# Designing a minibinder against a Mab-21-like domain

The target is a Mab-21-like HhH/H2TH-like domain-containing protein from Protostomia.

Target sequence: MSFTEAEDRLLQNRTRCKCLSILKTLRDRNFDSIPITNYVLKSLVLYECEKHPNEHEWSDEQTLGDRLNGILLQLISCLQCRKCPHYFLPNVDLFKGKSIQTLDYAAKQCWQLTREMLINSHCLDGL

Starting binder sequence: SRKERLVAQLKQLIEEAKKYPNLGDIAKYALIVAKSVLEENDPSTYGIAEQAIDILKKELKKAAQ

Predicted complex (target, then binder):
Amino acid sequence: MSFTEAEDRLLQNRTRCKCLSILKTLRDRNFDSIPITNYVLKSLVLYECEKHPNEHEWSDEQTLGDRLNGILLQLISCLQCRKCPHYFLPNVDLFKGKSIQTLDYAAKQCWQLTREMLINSHCLDGL
Amino acid sequence: SRKERLVAQLKQLIEEAKKYPNLGDIAKYALIVAKSVLEENDPSTYGIAEQAIDILKKELKKAAQ
Repeated sequence: MSFTEAEDRLLQNRTRCKCLSILKTLRDRNFDSIPITNYVLKSLVLYECEKHPNEHEWSDEQTLGDRLNGILLQLISCLQCRKCPHYFLPNVDLFKGKSIQTLDYAAKQCWQLTREMLINSHCLDGL
Repeated sequence: SRKERLVAQLKQLIEEAKKYPNLGDIAKYALIVAKSVLEENDPSTYGIAEQAIDILKKELKKAAQ
């Protein structure tokens, strides 16, 4: 329930830490990183953890891929809606101050990546 | 600089918060978030700290009444 407690949950789960690391790499390779900060990615992983609380939902490459896809779709939704609530402080908008142009461009880049992941089963190889 | 202003505001609010040992979780989270953001030296995230500082101010005003 505290910020420290959620950090402990993330640190105790190597698969979820791997998920966050992959998301950072995907951002750095494919997206305009200005609106998609580490705070955005951390909050989206935490929201996904609430949806999928069991370790088996993360633990192999196929299920991890499903979690990554779900997080990317949620990221696109937040970018299109212009709002990304902080997990611990939902009244804090992680996109505040970002222009509509910046958010729309990032959404387009995220969408292109999710399409490529559906077409190419090797898109995430080496991650 | 923007960071210096935000850090000064946060330091003042931390000292004020000591007057209220029973502050709720919202104020504690806001303090932690603002501090974490400002320690990272990334100006693109300072809007997060500004929002958290505003929340902390509101919670301290509630505690003072």

All structures and binding effects here are computed rather than measured, and they may be mistaken.

## The surface around target Tyr39

Carrying aspartate in place of Thr45, the binder forms a predicted interaction with the target that is weaker than that of the starting design. Threonine, in the binder's third helix, packs against target Tyr39, whereas aspartate only grazes that residue, Thr37 and Lys98. A carboxylate probably suits the aromatic ring less well than threonine's methyl group does.

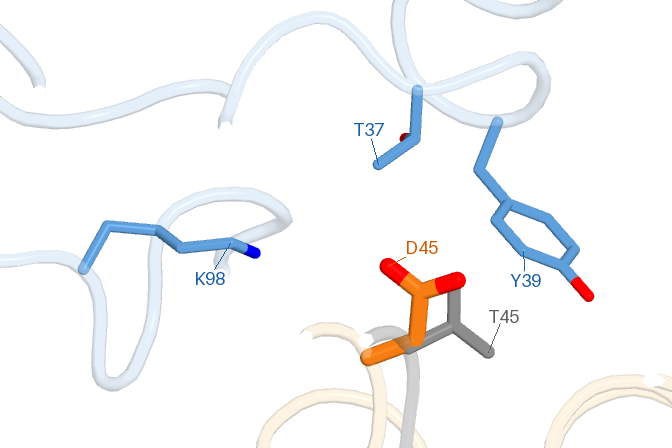
Aspartate in place of binder Thr45 near target Thr37, Tyr39 and Lys98, with the old side chain gray, the new one orange and target residues blue. The close-ups each come from a single predicted structure, whose polar contacts are dashed; the discussion ignores those that don't recur across predictions.

Following substitution of threonine in place of Ile48, the modelled complex is much less stable. Isoleucine reaches from the third helix to target Tyr39 and Leu94, and without it the binder cannot be placed reliably. The smaller, more polar threonine presumably covers this hydrophobic patch poorly.

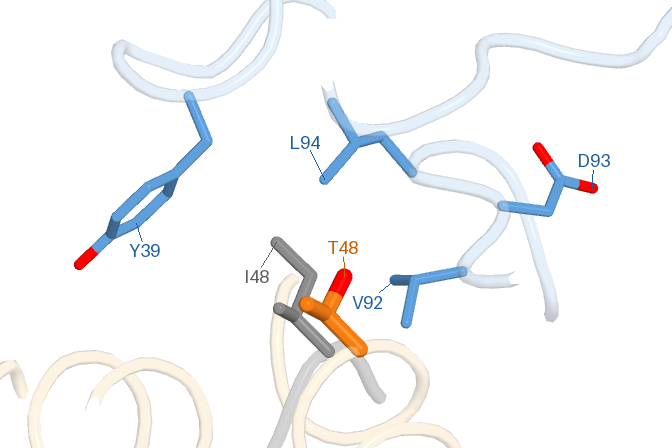
Threonine in place of binder Ile48, with target Tyr39, Val92, Asp93 and Leu94.

Isoleucine in place of Val37 is expected to weaken binding greatly. Valine, in the binder's second helix, rests on target Tyr39, and adding one carbon leaves the binding geometry uncertain. There may be little spare room beside the ring.

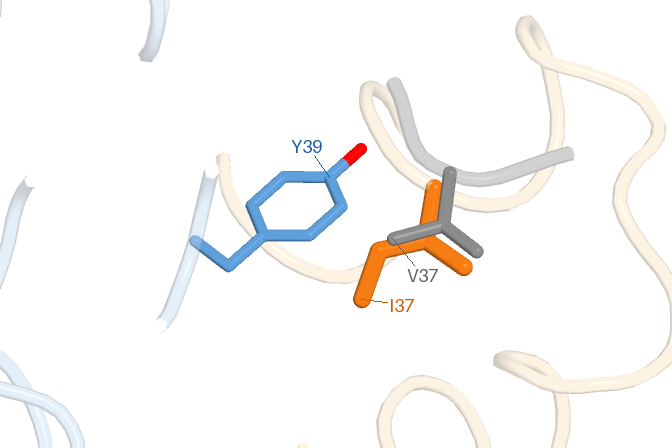
Isoleucine in place of binder Val37, beside target Tyr39.

## The second helix and its neighbors

With lysine in place of Gln12 and asparagine in place of Tyr29, predicted affinity falls far below that of the starting design, and no dependable arrangement emerges. Gln12, in the first helix, has no lasting target contact, while Tyr29, in the second, lies against target Phe88 and Leu89. Losing that aromatic packing is the likelier cause, although the substitutions are not tested separately.

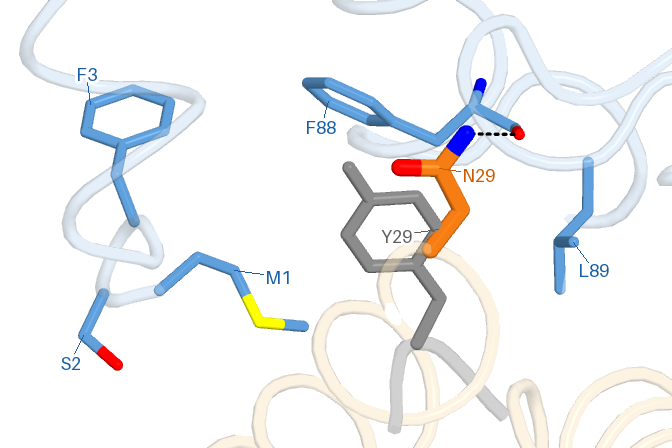
Asparagine in place of binder Tyr29, with target Phe3, Phe88 and Leu89.

Carrying isoleucine in place of Leu31, the binder is predicted to engage the target more strongly than the starting design does. Neither side chain at this second-helix position touches the target consistently, but binder Val33 gains packing against target Phe3. The effect may be indirect, through a small adjustment of the helix. This variant becomes the best design so far.

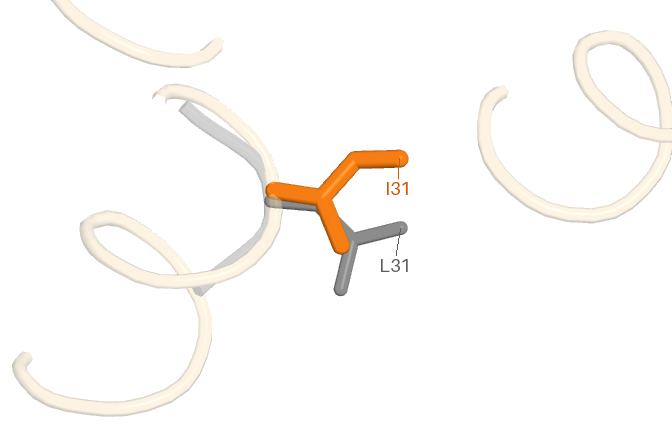
Isoleucine in place of binder Leu31, with no target residue close enough to be drawn.

With glutamine in place of Ser44 and phenylalanine in place of Ile48, both in the third helix, the computed complex is far less stable than with the best design so far. Position 44 loses its backbone hydrogen bond to target Lys98, while phenylalanine still meets target Tyr39 and Leu94. Binder Ile55 gains contact with target Leu89 and Asn91, but binder Tyr29 loses Leu89. This suggests a shifted binder, though neither substitution can be singled out.

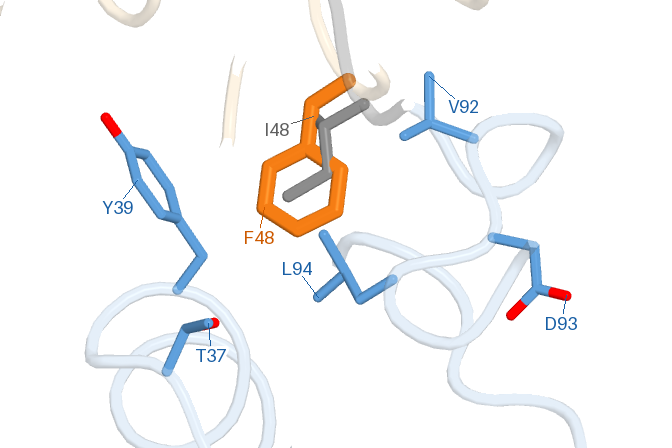
Phenylalanine in place of binder Ile48, with target Thr37, Tyr39, Val92 and Leu94.

Valine in place of Ile32 is expected to leave binding about as it is. Isoleucine, in the second helix, packs against target Phe3, whereas the shorter valine merely brushes target Thr4. The Phe3 contact from this position seems to contribute little, and Ile32 stays.

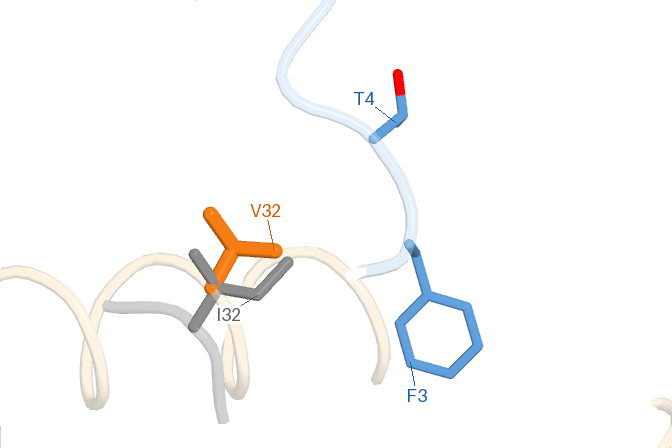
Valine in place of binder Ile32, with target Phe3 and Thr4.

For leucine in place of Ile48, predicted affinity is greatly diminished versus the best design so far. Leucine keeps the contacts with target Tyr39 and Leu94, although binder Gln51 stops packing against target Asp93. The contacts hardly explain so large a loss. Since the two side chains are isomers, shape probably matters here as well as hydrophobicity.

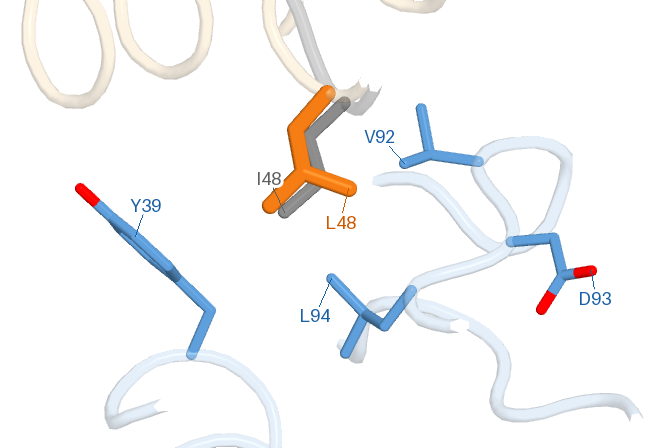
Leucine in place of binder Ile48, with target Tyr39, Val92, Asp93 and Leu94.

## The target's Phe88–Lys98 loop and the adjoining Tyr39

Carrying lysine in place of Gln51, the binder forms a far weaker predicted interaction than the best design so far, with no well-defined position on the target. Glutamine, in the third helix, lies along target Val92, Asp93 and Lys96 and hydrogen-bonds to the Asp93 backbone. Lysine may be unable to reproduce that bond, and it could bring a positive charge near Lys96.

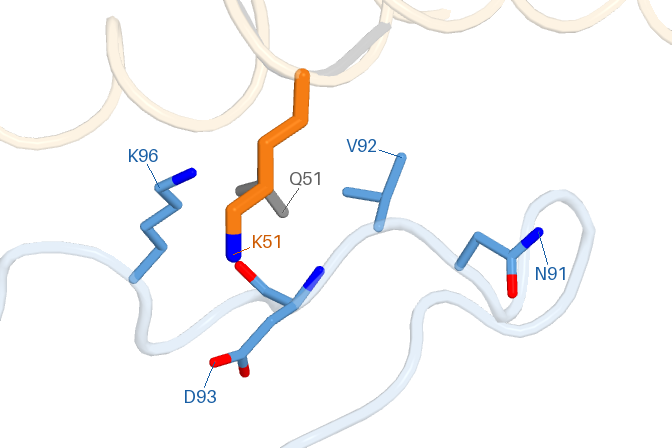
Lysine in place of binder Gln51, laid onto the earlier design's pose, with target Val92, Asp93 and Lys96.

With tryptophan in place of Val33 and tyrosine in place of Ile48, the modelled complex is less stable. Valine, in the second helix, touches target Phe3 and Leu89, while tryptophan spreads over Tyr39, His86, Leu89, Val92 and Leu94. The new tyrosine keeps isoleucine's partners, packs against target Thr37, and hydrogen-bonds to Thr37 and the Leu94 backbone. Binder Ile32 also gains target Thr4.

However, binder Ser44 loses its bond to target Lys98, and binder Gln51 loses both its Val92 packing and its Asp93 bond. Together, the two large rings appear to gain contacts at the expense of more valuable ones.

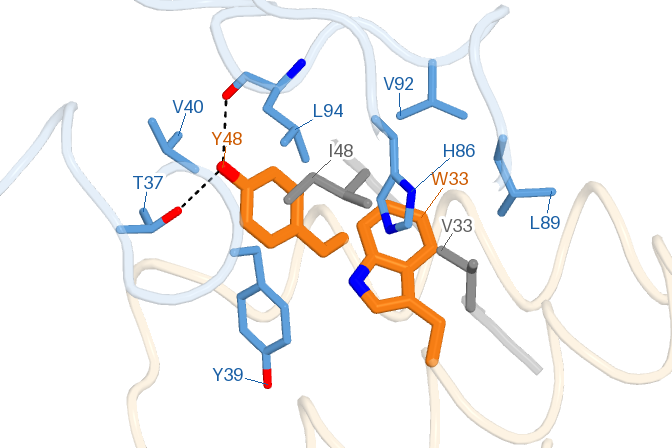
Tryptophan in place of binder Val33 and tyrosine in place of Ile48, with target Thr37, Tyr39, His86, Leu89, Val92 and Leu94.

Phenylalanine in place of Tyr29, together with valine in place of Ile48, is expected to weaken binding severely. In the best design so far, Tyr29 covers target Phe3, Phe88 and Leu89, and Ile48 bridges target Tyr39 and Leu94. Removing a hydroxyl from one and a carbon from the other leaves the docking unresolved. The sensitivity of position 48 makes valine a suspect, but phenylalanine may also contribute.

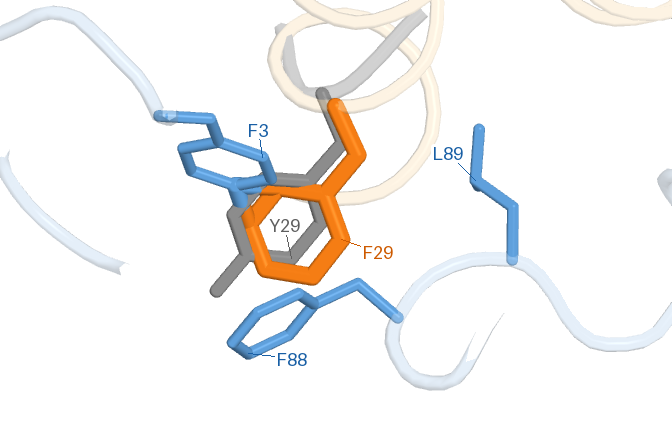
Phenylalanine in place of binder Tyr29, with target Phe3, Phe88 and Leu89.

For serine in place of Val37, predicted affinity drops far below that of the best design so far. The small polar side chain removes the methyl groups available to pack on target Tyr39, and the model finds no convincing binding mode. Taken with the isoleucine variant, this suggests a close fit to valine.

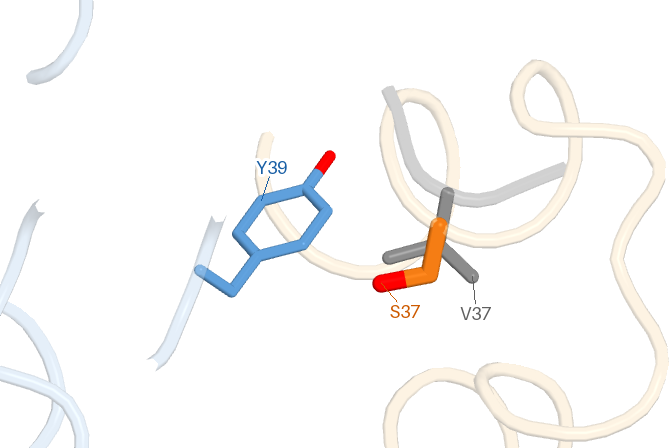
Serine in place of binder Val37, beside target Tyr39.

Carrying lysine in place of Glu40 and methionine in place of Gln51, the binder has a much weaker computed interaction than the best design so far, and its placement is uncertain. Glu40, in the second helix, hydrogen-bonds to target Tyr39, and lysine reverses its charge. Methionine resembles glutamine in length but lacks an amide to offer the target's Asp93 backbone. Either change could account for the loss.

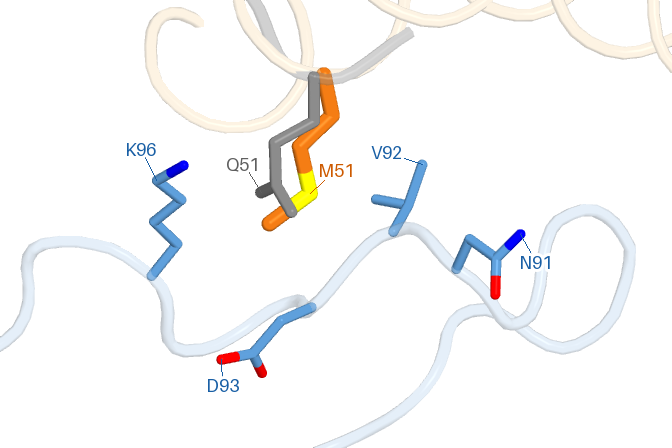
Methionine in place of binder Gln51, laid onto the earlier design's pose, with target Val92, Asp93 and Lys96.

Following substitution of leucine in place of Gln51 alone, the predicted complex is much less stable. Leucine might suit target Val92, but it cannot make glutamine's side-chain hydrogen bond, and the binder adopts no reliable orientation. Nonpolar packing by itself appears insufficient here.

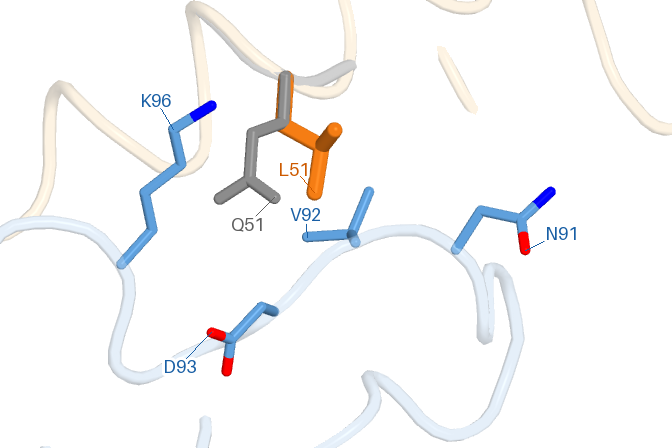
Leucine in place of binder Gln51, laid onto the earlier design's pose, with target Asn91, Val92, Asp93 and Lys96.

Phenylalanine in place of Gln51 is expected to weaken binding sharply. The ring offers more surface but no polar group for the target's Asp93 backbone, and the structure of the complex is again doubtful. All four replacements at this position are consistent with a need for glutamine's amide.

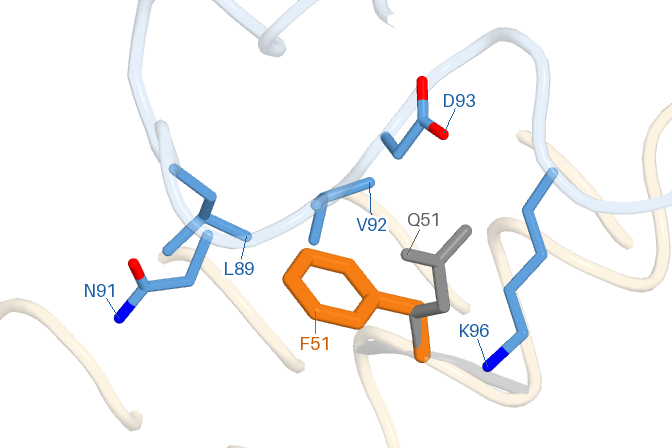
Phenylalanine in place of binder Gln51, laid onto the earlier design's pose, with target Leu89, Val92, Asp93 and Lys96.

## The middle of the binding face

For glutamine in place of Ser36, predicted affinity improves over the best design so far. Serine, in the second helix, scarcely reaches target Tyr39, whereas glutamine forms a hydrogen bond with it that involves the backbone. The longer polar side chain plausibly closes a gap. This substitution is carried forward alongside Ile31.

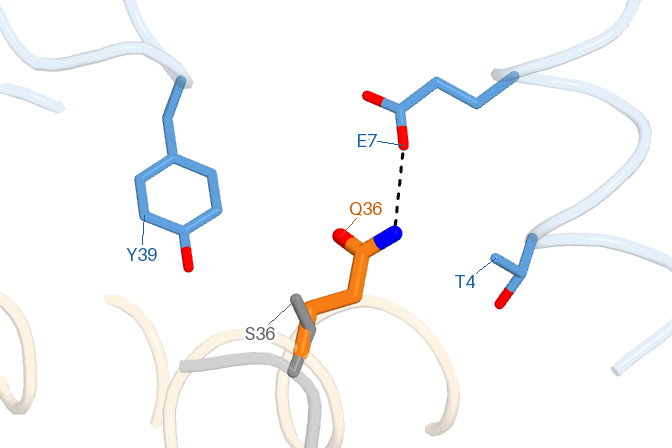
Glutamine in place of binder Ser36, with target Thr4, Glu7 and Tyr39.

Carrying leucine in place of Val33 and aspartate in place of Gly47, the binder forms a stronger predicted interaction than the best design so far. Valine at this stage touches target His86 and Leu89, and leucine keeps both while adding Tyr39 and Val92. Gly47, in the third helix, has no persistent target contact, but aspartate lies against target Lys96, where opposite charges may help. Binder Gln36 loses its hydrogen bond yet still packs against Tyr39. Both substitutions are kept, and their separate contributions are unknown.

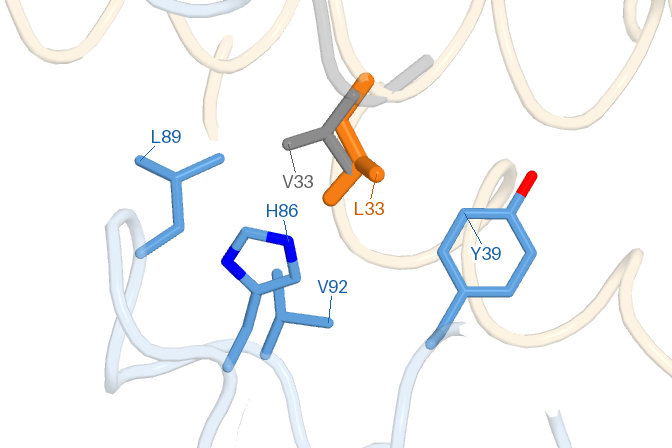
Leucine in place of binder Val33, with target Tyr39, His86, Leu89 and Val92.

## What the predictions favor

The best design overall carries Ile31, Leu33, Gln36 and Asp47. It is predicted to bind far better than the starting design, and its interface is modelled with confidence.

Final binder sequence: SRKERLVAQLKQLIEEAKKYPNLGDIAKYAIILAKQVLEENDPSTYDIAEQAIDILKKELKKAAQ

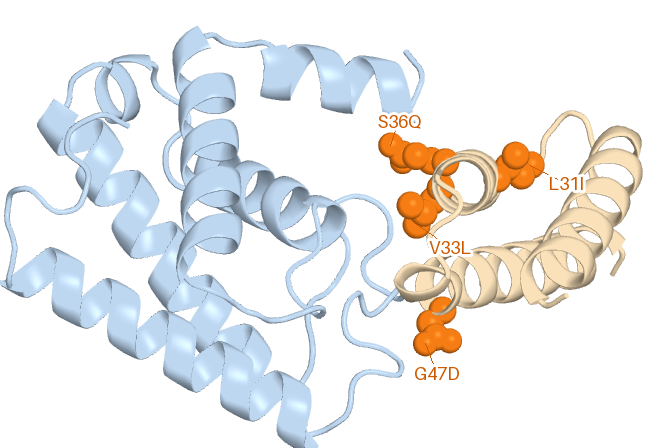
The whole final complex, with the target pale blue, the binder pale orange and the side chains that differ from the start as orange spheres.

The predictions favor a close-fitting collar around target Tyr39, formed by binder Leu33, Gln36, Val37, Glu40, Thr45 and Ile48. Positions 37 and 48 prefer valine and isoleucine specifically, and even similar side chains are costly. Position 36 benefits from a long polar side chain, and Glu40 supplies a hydrogen bond.

Along the target's loop, the predictions favor glutamine at binder position 51 for the Asp93 backbone, with Ser44 retaining its bond to target Lys98. Binder Tyr29 provides aromatic cover for target Phe3, Phe88 and Leu89. A medium-sized hydrophobic residue at 33 and an acidic one at 47 are favored as a pair. Isoleucine is preferred to leucine at 31, away from the target, while position 32 tolerates valine.

The changes to avoid are aspartate at 45, resizing or reshaping positions 37 and 48, replacing the amide at 51, and adding paired bulky rings at 33 and 48, which cost the binder its hydrogen bonds to target Asp93 and Lys98.